Researcher: The target is a phage protein, or possibly one domain of it: MGVLFKKDTITIYNKYYSTKDDIDKYQRTVIKGVNWQGKKHATVSDKGLLLADSTLIFIDKLDNYISPKKFAKLSDPERPNYFTFTQGDKIVKGEVYFEITGVKPYRVADLEQNFDDVIDVKSVSIMDTHMEVEGV

The starting design is an 88-residue minibinder: GAEEVRRVFAPLIEAYRSQLGRLADLRRRAAGHPELAEMIDELTEKTELALMEIERGEAPLGDYELYESFVAFVRRRLDELERAIAAQ

The predicted pose of the binder on its target:
């Protein structure tokens, strides 16, 4: 049993367009001190018990978080200082050193093949003191 | 100190204690349902940590909203688990 309520780590991959290289690229950020609740979500139907995946992540507001709109406007030298949560970004549970380069074996598909807990960001709720990220 | 944290977070302490009681009951009833049992165990771990950190005064005073949101999340999961167990 861990001793910390916020004991989990995630790795977020923010997609951006590189005008220099005329391709989509990804920026990887490791975020420590989160609460990952990536459990199957049980419902009852006329066919019995159903289990569906639904991940919710509780994250402190961090100085290096900015909105998706502001992130998209960052210059190349500014971008490494920040991260965001945009629908379709990838999150992996844990501190992951995998860089997405777009060339096999470092494509998004390779990330999904090599790690079990990869989710797509679906939404983010910004509260007064924390954020809640939902993904599947 | 710890006394101030416990005083400020007092409504959440009561909620977390009640939720842990519900989780323990559901855990006993989830015998023979390994996927439900795993869901209960993982939720219990985080709920125990939240309560322990509040009681020890380790929870930051600025995090009240976070611990409150987690109370609400745990309540929703308990309601779902209760229905799932009752349908067995």
């Amino acid at each position: 049993m861990g001793v910390l309520f916020k004991k989990d780590t995630i790795t977020i991959y923010n997609k951006y367009y590189s005008t220099k290289d005329d391709i989509d690229k990804y920026q990887r950020t490791v975020i420590k001190g989160v609460n990952w609740q990536g459990k199957k979500h049980a419902t009852v139907s006329d066919k019995g018990l159903l289990l569906a995946d639904s991940t919710l992540i509780f994250i402190d507001k961090l100085d290096n978080y900015i909105s998706p709109k502001k992130f998209a406007k960052l210059s190349d030298p500014e971008r490494p200082n920040y991260f965001t949560f945009t629908q379709g970004d990838k999150i992996v549970k844990g501190e992951v050193y995998f860089e997405i380069t777009g060339v096999k074996p470092y494509r998004v598909a390779d990330l999904e093949q090599n790690f079990d807990d990869v989710i797509d960001v679906k939404s983010v709720s910004i509260m007064d003191t924390h954020m809640e990220v939902e993904g599947v | 100190g710890a006394e101030e944290v416990r005083r400020v977070f007092a409504p959440l302490i009561e909620a977390y204690r009640s939720q842990l009681g519900r989780l323990a009951d559901l855990r006993r009833r989830a015998a023979g349902h390994p996927e439900l049992a795993e869901m209960i165990d993982e939720l219990t771990e985080k709920t125990e940590l939240a309560l322990m950190e509040i009681e020890r005064g380790e929870a930051p005073l600025g995090d009240y909203e976070l611990y409150e949101s987690f109370v609400a999340f745990v309540r929703r999961r308990l309601d779902e688990l209760e229905r799932a167990i009752a349908a067995q």

How does it sit?

Modeller: Its second and third helices lie across the target's strands and N-terminal loop. Binder A50, L66, Y67 and F70 gather around target F5, while F73 rests on target Q37, L56 and F58. Polar contacts flank this core: binder K46 with target D8, E53 with the backbone of target F5, D63 with target K6, and S69 with target E132. Nothing here is measured, as every structure and every effect on binding is a model's prediction.

Researcher: What does the mutant Y16F/K46N do?

Modeller: It comes out ahead in the prediction and becomes the best design so far. In helix 2, K46 gives up its salt bridge with target D8, while the shorter N46 hydrogen-bonds to target K7 and Q37. Binder L49 also gains packing against K7. Position 16, in helix 1, has no lasting target contact either way. The asparagine is the likelier cause, but the mutations come together.

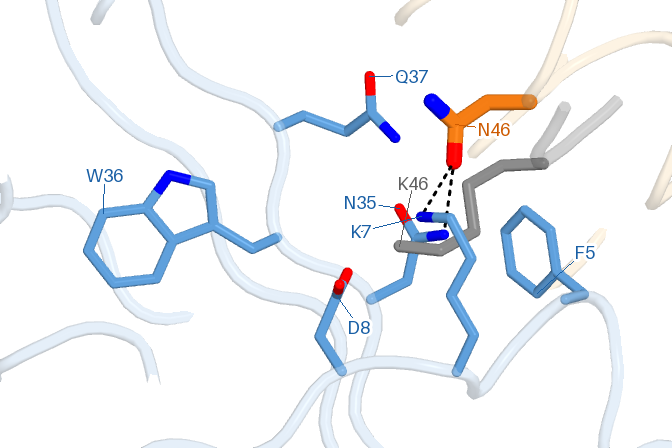
K46N near target K7, D8 and Q37, with the old side chain gray, the new one orange and target residues blue. Here and below, any dashes link polar atoms that lie close in one sampled model; the text follows the consensus of the predictions, so the two can differ.

Researcher: With both carried forward, what about A50H/F73V?

Modeller: That is a large predicted loss. A50 fits against target F5, whereas histidine only grazes Q37. Valine at 73 keeps target L56 but cannot reach Q37 or F58, and binder N46 loses its hydrogen bonds. Crowding at one site and a hollow at the other could both contribute.

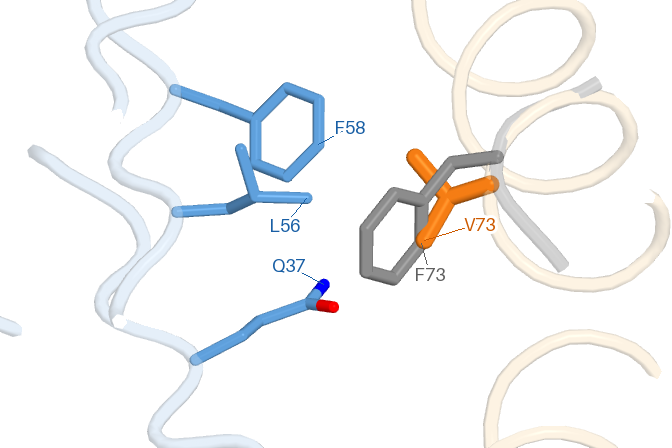
F73V with target Q37, L56 and F58.

Researcher: And L49I in the binder?

Modeller: It ranks lower. Leucine lies against target L4 and K7, but isoleucine keeps only L4. The hydrogen bonds from N46 to target K7 and from E53 to the F5 backbone also go. Branching close to the backbone probably fits less well at this point in helix 2.

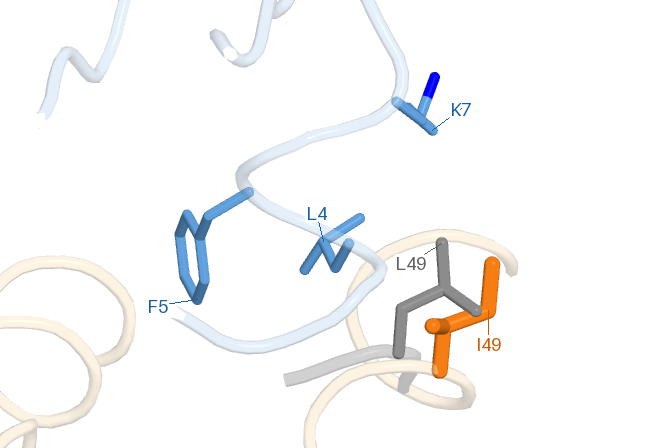
Binder L49I with target L4, F5 and K7.

Researcher: How does N46R fare?

Modeller: It falls far behind in the prediction. Arginine keeps target Q37 and reaches the G38 backbone, but the hydrogen bond to K7 disappears, along with binder L49's packing there. A long, positive side chain may be a poor neighbor for that lysine.

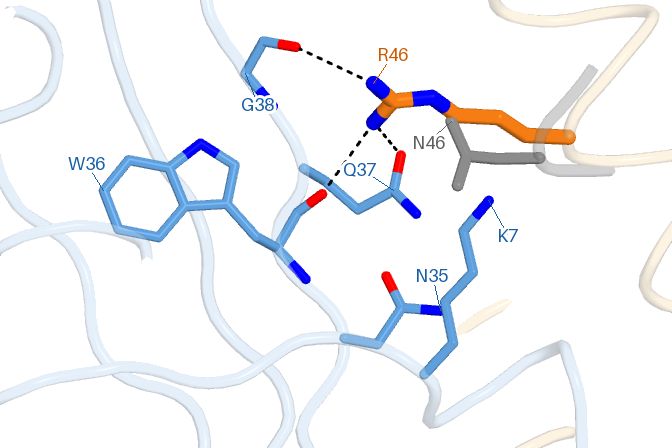
N46R with target K7, Q37 and G38.

Researcher: What happens with D63V/Q88Y?

Modeller: The pair is predicted to destabilize the complex. D63, in the loop before helix 3, trades its salt bridge with target K6 for valine packing on M1. At the binder's C-terminus, Y88 settles against target L49, which glutamine only brushes. The added packing may not repay the lost charge pair, even with repulsion from target D60 relieved.

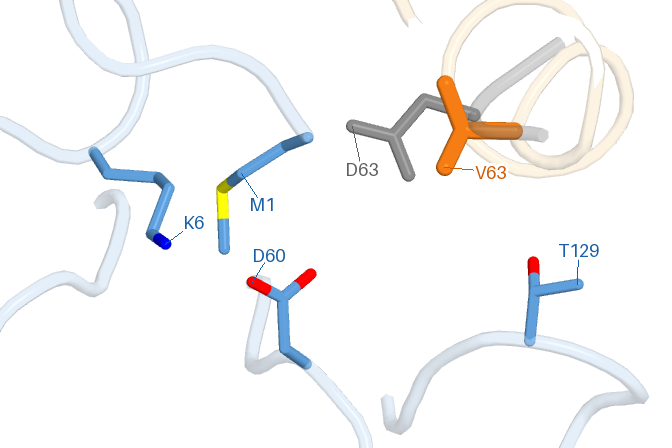
D63V with target M1, K6 and D60.

Researcher: What about S69T?

Modeller: It ranks far lower, and the model cannot place the binder reliably. S69, in helix 3, hydrogen-bonds to target E132. Threonine retains a hydroxyl, so its extra methyl may be too much for the space, though no trustworthy structure confirms that.

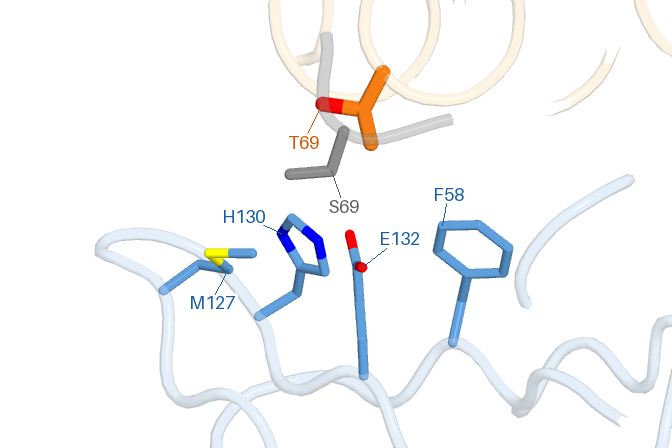
S69T with target F58, H130 and E132.

Researcher: And F70H?

Modeller: This is a large predicted loss, with the binding arrangement left uncertain. F70 sits in the core against target F5, Q37 and F58. Histidine is more polar, and burying it between those phenylalanines is plausibly costly.

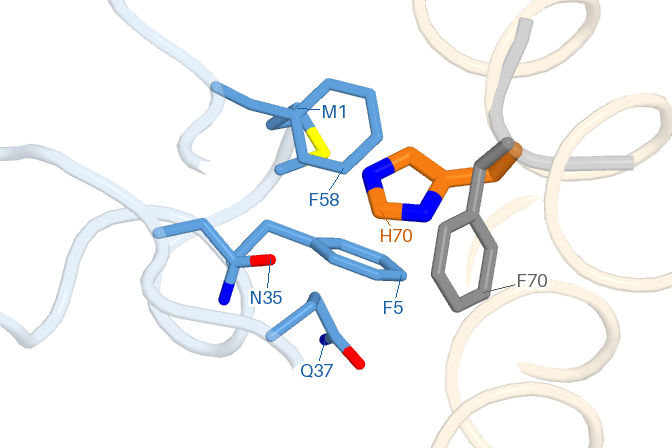
F70H with target F5, Q37 and F58.

Researcher: How about E53V/P60T?

Modeller: The mutant comes out far behind in the prediction, with no dependable pose. E53 hydrogen-bonds to the backbone of target L4 and F5, which a valine side chain cannot do. Binder P60 has no regular target contact, but replacing it could loosen its loop, so either mutation may be responsible.

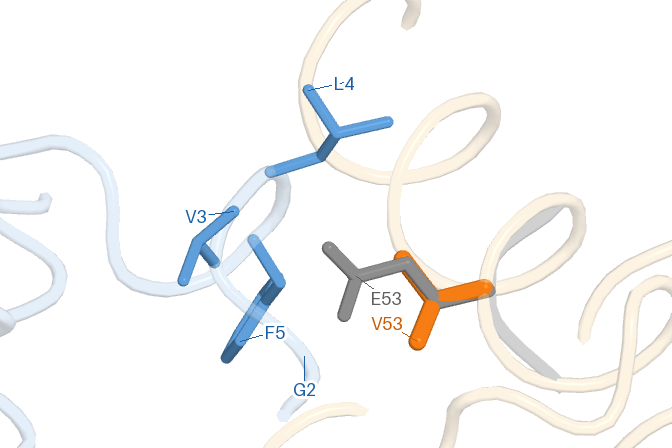
E53V laid onto the earlier design's pose, with target G2, V3, L4 and F5.

Researcher: What does N46K/R83A give?

Modeller: A predicted loss. The restored lysine recovers its salt bridge with target D8, but forfeits the hydrogen bond to K7, and binder L49 loses that residue too. In helix 3, R83 has no persistent contact and A83 only skims target V44. This suggests that engaging K7 is worth more than pairing with D8, although R83A clouds the comparison.

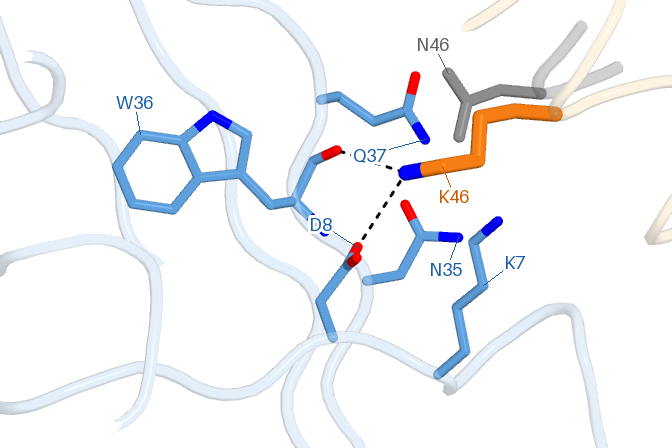
N46K with target K7, D8, W36 and Q37.

Researcher: And M39I?

Modeller: It is predicted to stabilize the complex, making it the best design so far. In the design it replaces, M39 on helix 2 lies against target A42. Isoleucine instead meets target K40 and H41, and binder M52 gains contact with target L4. The more compact, less flexible side chain may seat the helix better.

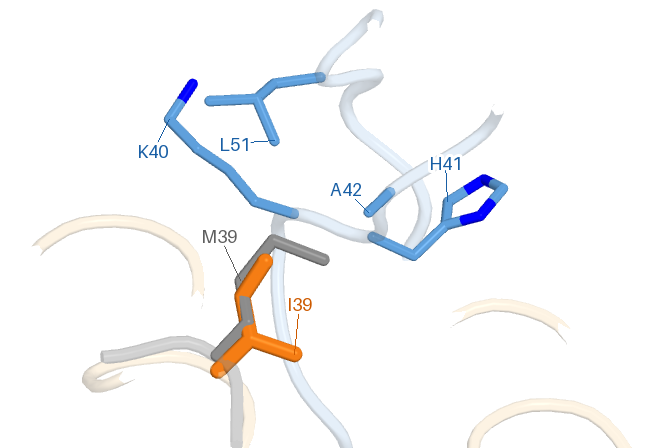
M39I with target K40, H41 and A42.

Researcher: Keeping I39, what about N46K/M52A?

Modeller: That ranks much lower. N46 here hydrogen-bonds to target K7, N35 and Q37. Lysine keeps Q37 and reaches V3 and the G38 backbone instead, while binder L49 again loses K7. Alanine at 52 gives up the contact with target L4, so both mutations weaken the modelled hold on the N-terminal loop.

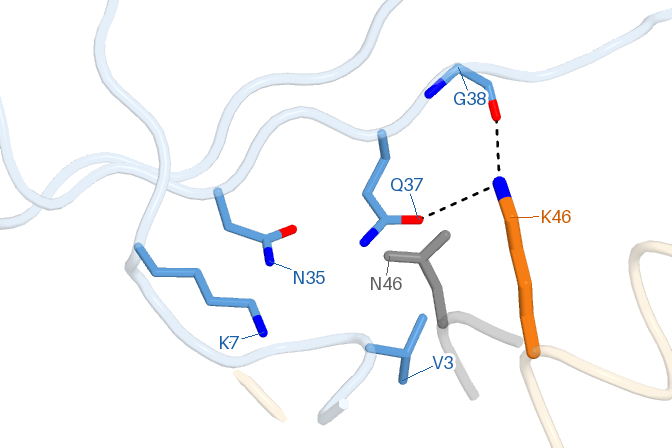
N46K with target V3, K7, N35, Q37 and G38.

Researcher: How does E53D/A84K do?

Modeller: It is predicted to destabilize the complex greatly. The shorter aspartate bonds to the backbone of target V3 and L4 rather than L4 and F5, and binder A50 and M52 lose their packing on that loop. K84, in helix 3, adds a hydrogen bond to target H41 where alanine makes only glancing contacts. Glutamate's reach may keep the loop in register, though K84 could share the blame.

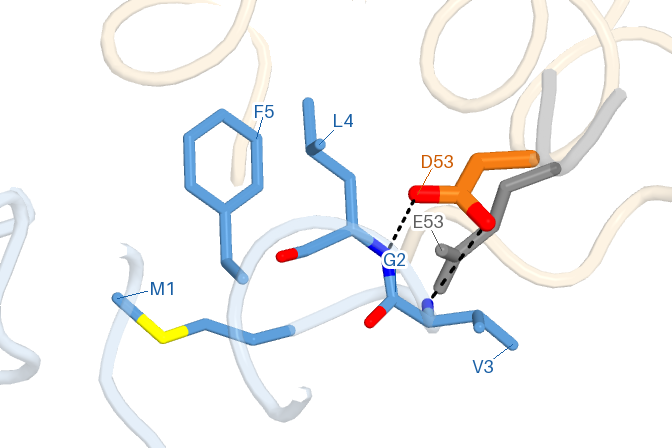
E53D with target G2, V3, L4 and F5.

Researcher: And I39A/E53Y?

Modeller: The prediction puts it far behind and gives no reliable placement. Alanine removes the bulk that meets target K40 and H41, while tyrosine replaces the carboxylate that binds the L4 and F5 backbone. Either could unseat helix 2.

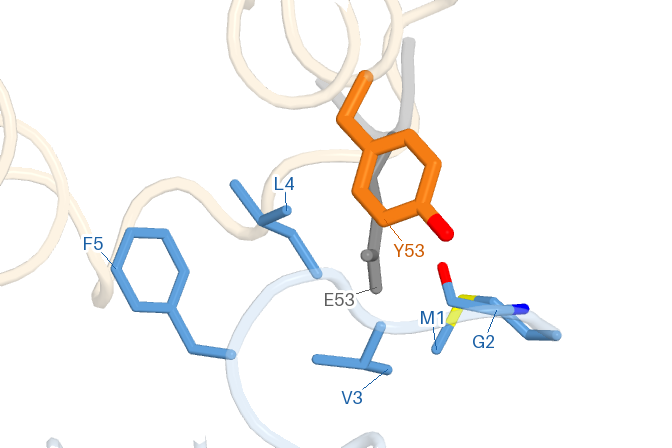
E53Y with target V3, L4 and F5.

Researcher: What about E42Q/N46I?

Modeller: It ranks lower. Binder E42 only brushes target G38, and glutamine finds no stable partner. I46 packs against target F5 and Q37, but cannot make asparagine's hydrogen bonds, and binder L49 loses K7. Hydrophobic contact seems a poor substitute at this polar site.

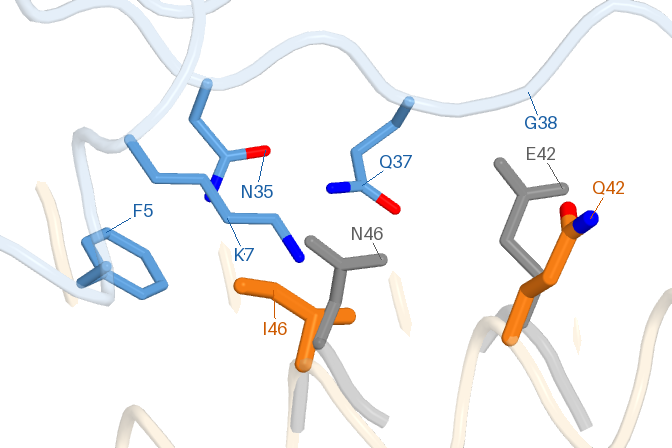
N46I and E42Q with target F5, K7, N35, Q37 and G38.

Researcher: And E42Q/L49W?

Modeller: Together they bring a large predicted loss. Position 42 grazes target G38 before and after. Tryptophan keeps target K7 but loses L4, while binder N46 loses its bond to K7 and I39 its contact with target K40. The bulky ring probably displaces the helix, although its effect is not isolated.

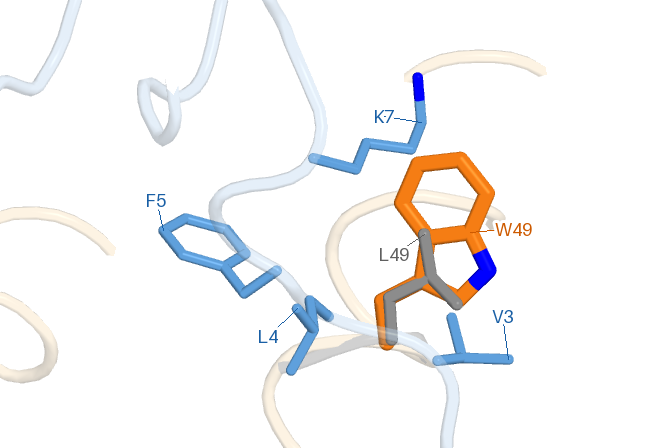
Binder L49W with target L4, F5 and K7.

Researcher: How does E35V/Q88V compare?

Modeller: It comes out behind in the prediction. Position 35, early in helix 2, rests on target L51 with either side chain. V88 loses a faint contact with target L49, and binder N46 loses its bond to target N35. These small changes do not clearly explain the result.

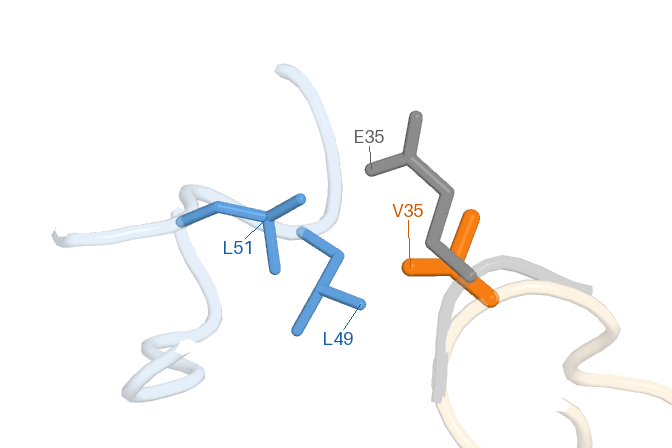
E35V with target L49 and L51.

Researcher: What does N46Q do?

Modeller: It ranks far lower. Glutamine offers the same amide on a longer arm, keeping target Q37 but missing K7 and N35. Binder L49 also loses K7, as with every replacement of N46 so far. The site appears to need asparagine's length as well as its polarity.

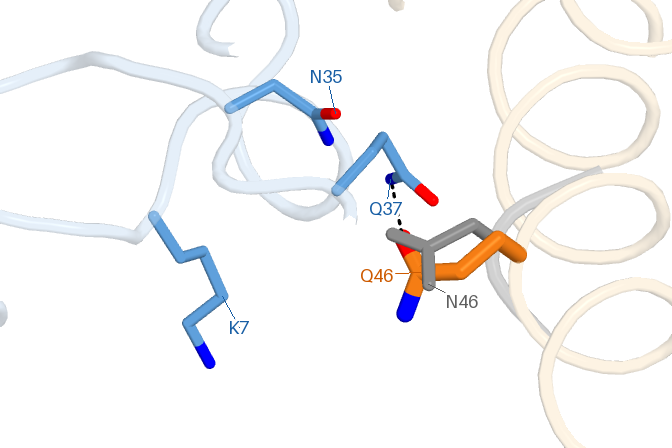
N46Q with target K7, N35 and Q37.

Researcher: And S69E/A87E?

Modeller: The predicted loss is large, and the pose is uncertain. E69 would put a larger, negative side chain beside target E132, serine's hydrogen-bond partner. E87 would put a charge where alanine meets the hydrophobic target V44. Both look unfavorable, but their effects cannot be separated.

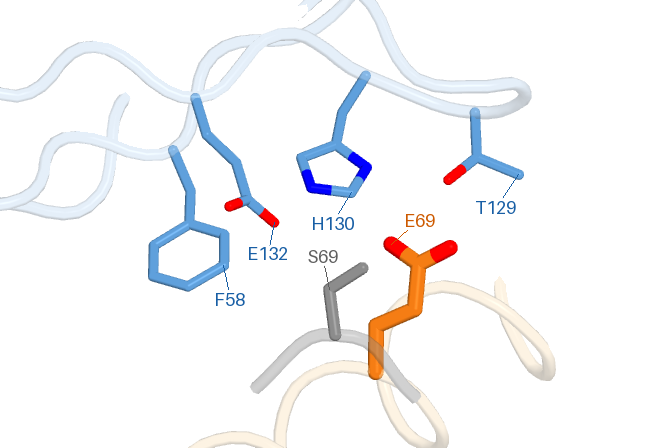
S69E with target F58, H130 and E132.

Researcher: What about F70I/R76L?

Modeller: That is a predicted gain, and both mutations are kept. I70 holds target F5 and F58 while releasing Q37. R76 only skims target L56, and leucine makes no lasting contact. Elsewhere, binder R56 gains packing on target L4 and R77 bonds to target S54, though L66 loses F5. Set beside F70H, this suggests that position 70 needs hydrophobicity more than a ring, but neither mutation can take the credit alone.

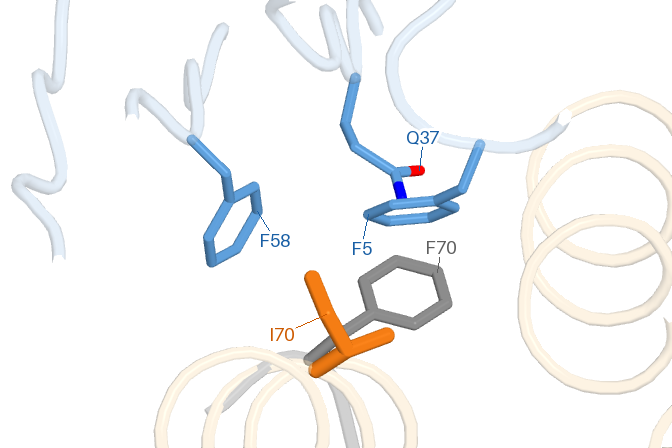
F70I with target F5, Q37 and F58.

Researcher: Which design is best overall?

Modeller: The one carrying Y16F/M39I/K46N/F70I/R76L, which ranks far higher than the start and has a confidently predicted interface: GAEEVRRVFAPLIEAFRSQLGRLADLRRRAAGHPELAEIIDELTENTELALMEIERGEAPLGDYELYESIVAFVRLRLDELERAIAAQ

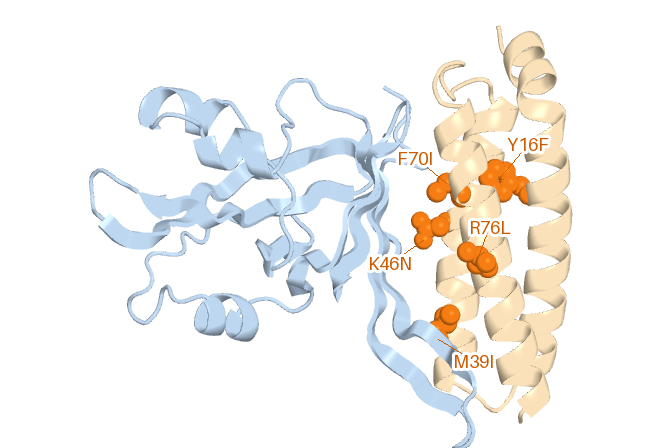
The final complex, with the target pale blue, the binder pale orange and side chains that differ from the start as orange spheres.

Researcher: What does this target want from a binder?

Modeller: The predictions favor a close fit between helix 2 and the target's N-terminal loop. That means a short amide at binder 46 for target K7 and N35, leucine at 49 against L4 and K7, and glutamate at 53 for the L4 and F5 backbone. Isoleucine is preferred to methionine at 39, although its direct contacts do not persist in the final model.

On helix 3, they favor hydrophobic residues at binder 66, 67, 70 and 73 over target F5, L56 and F58, and a small hydroxyl at 69 for target E132. Binder E65 also bonds to target T129 and H130, but its role is untested. Keeping A50 small, F73 large and D63 paired with target K6 looks sensible, though that evidence comes from paired mutations.

The predictions argue against longer side chains at binder 46, a polar ring at 70, and losing glutamate's charge or reach at 53. Similar residues are not safe substitutes here either, since L49I, N46Q and S69T each rank lower on their own.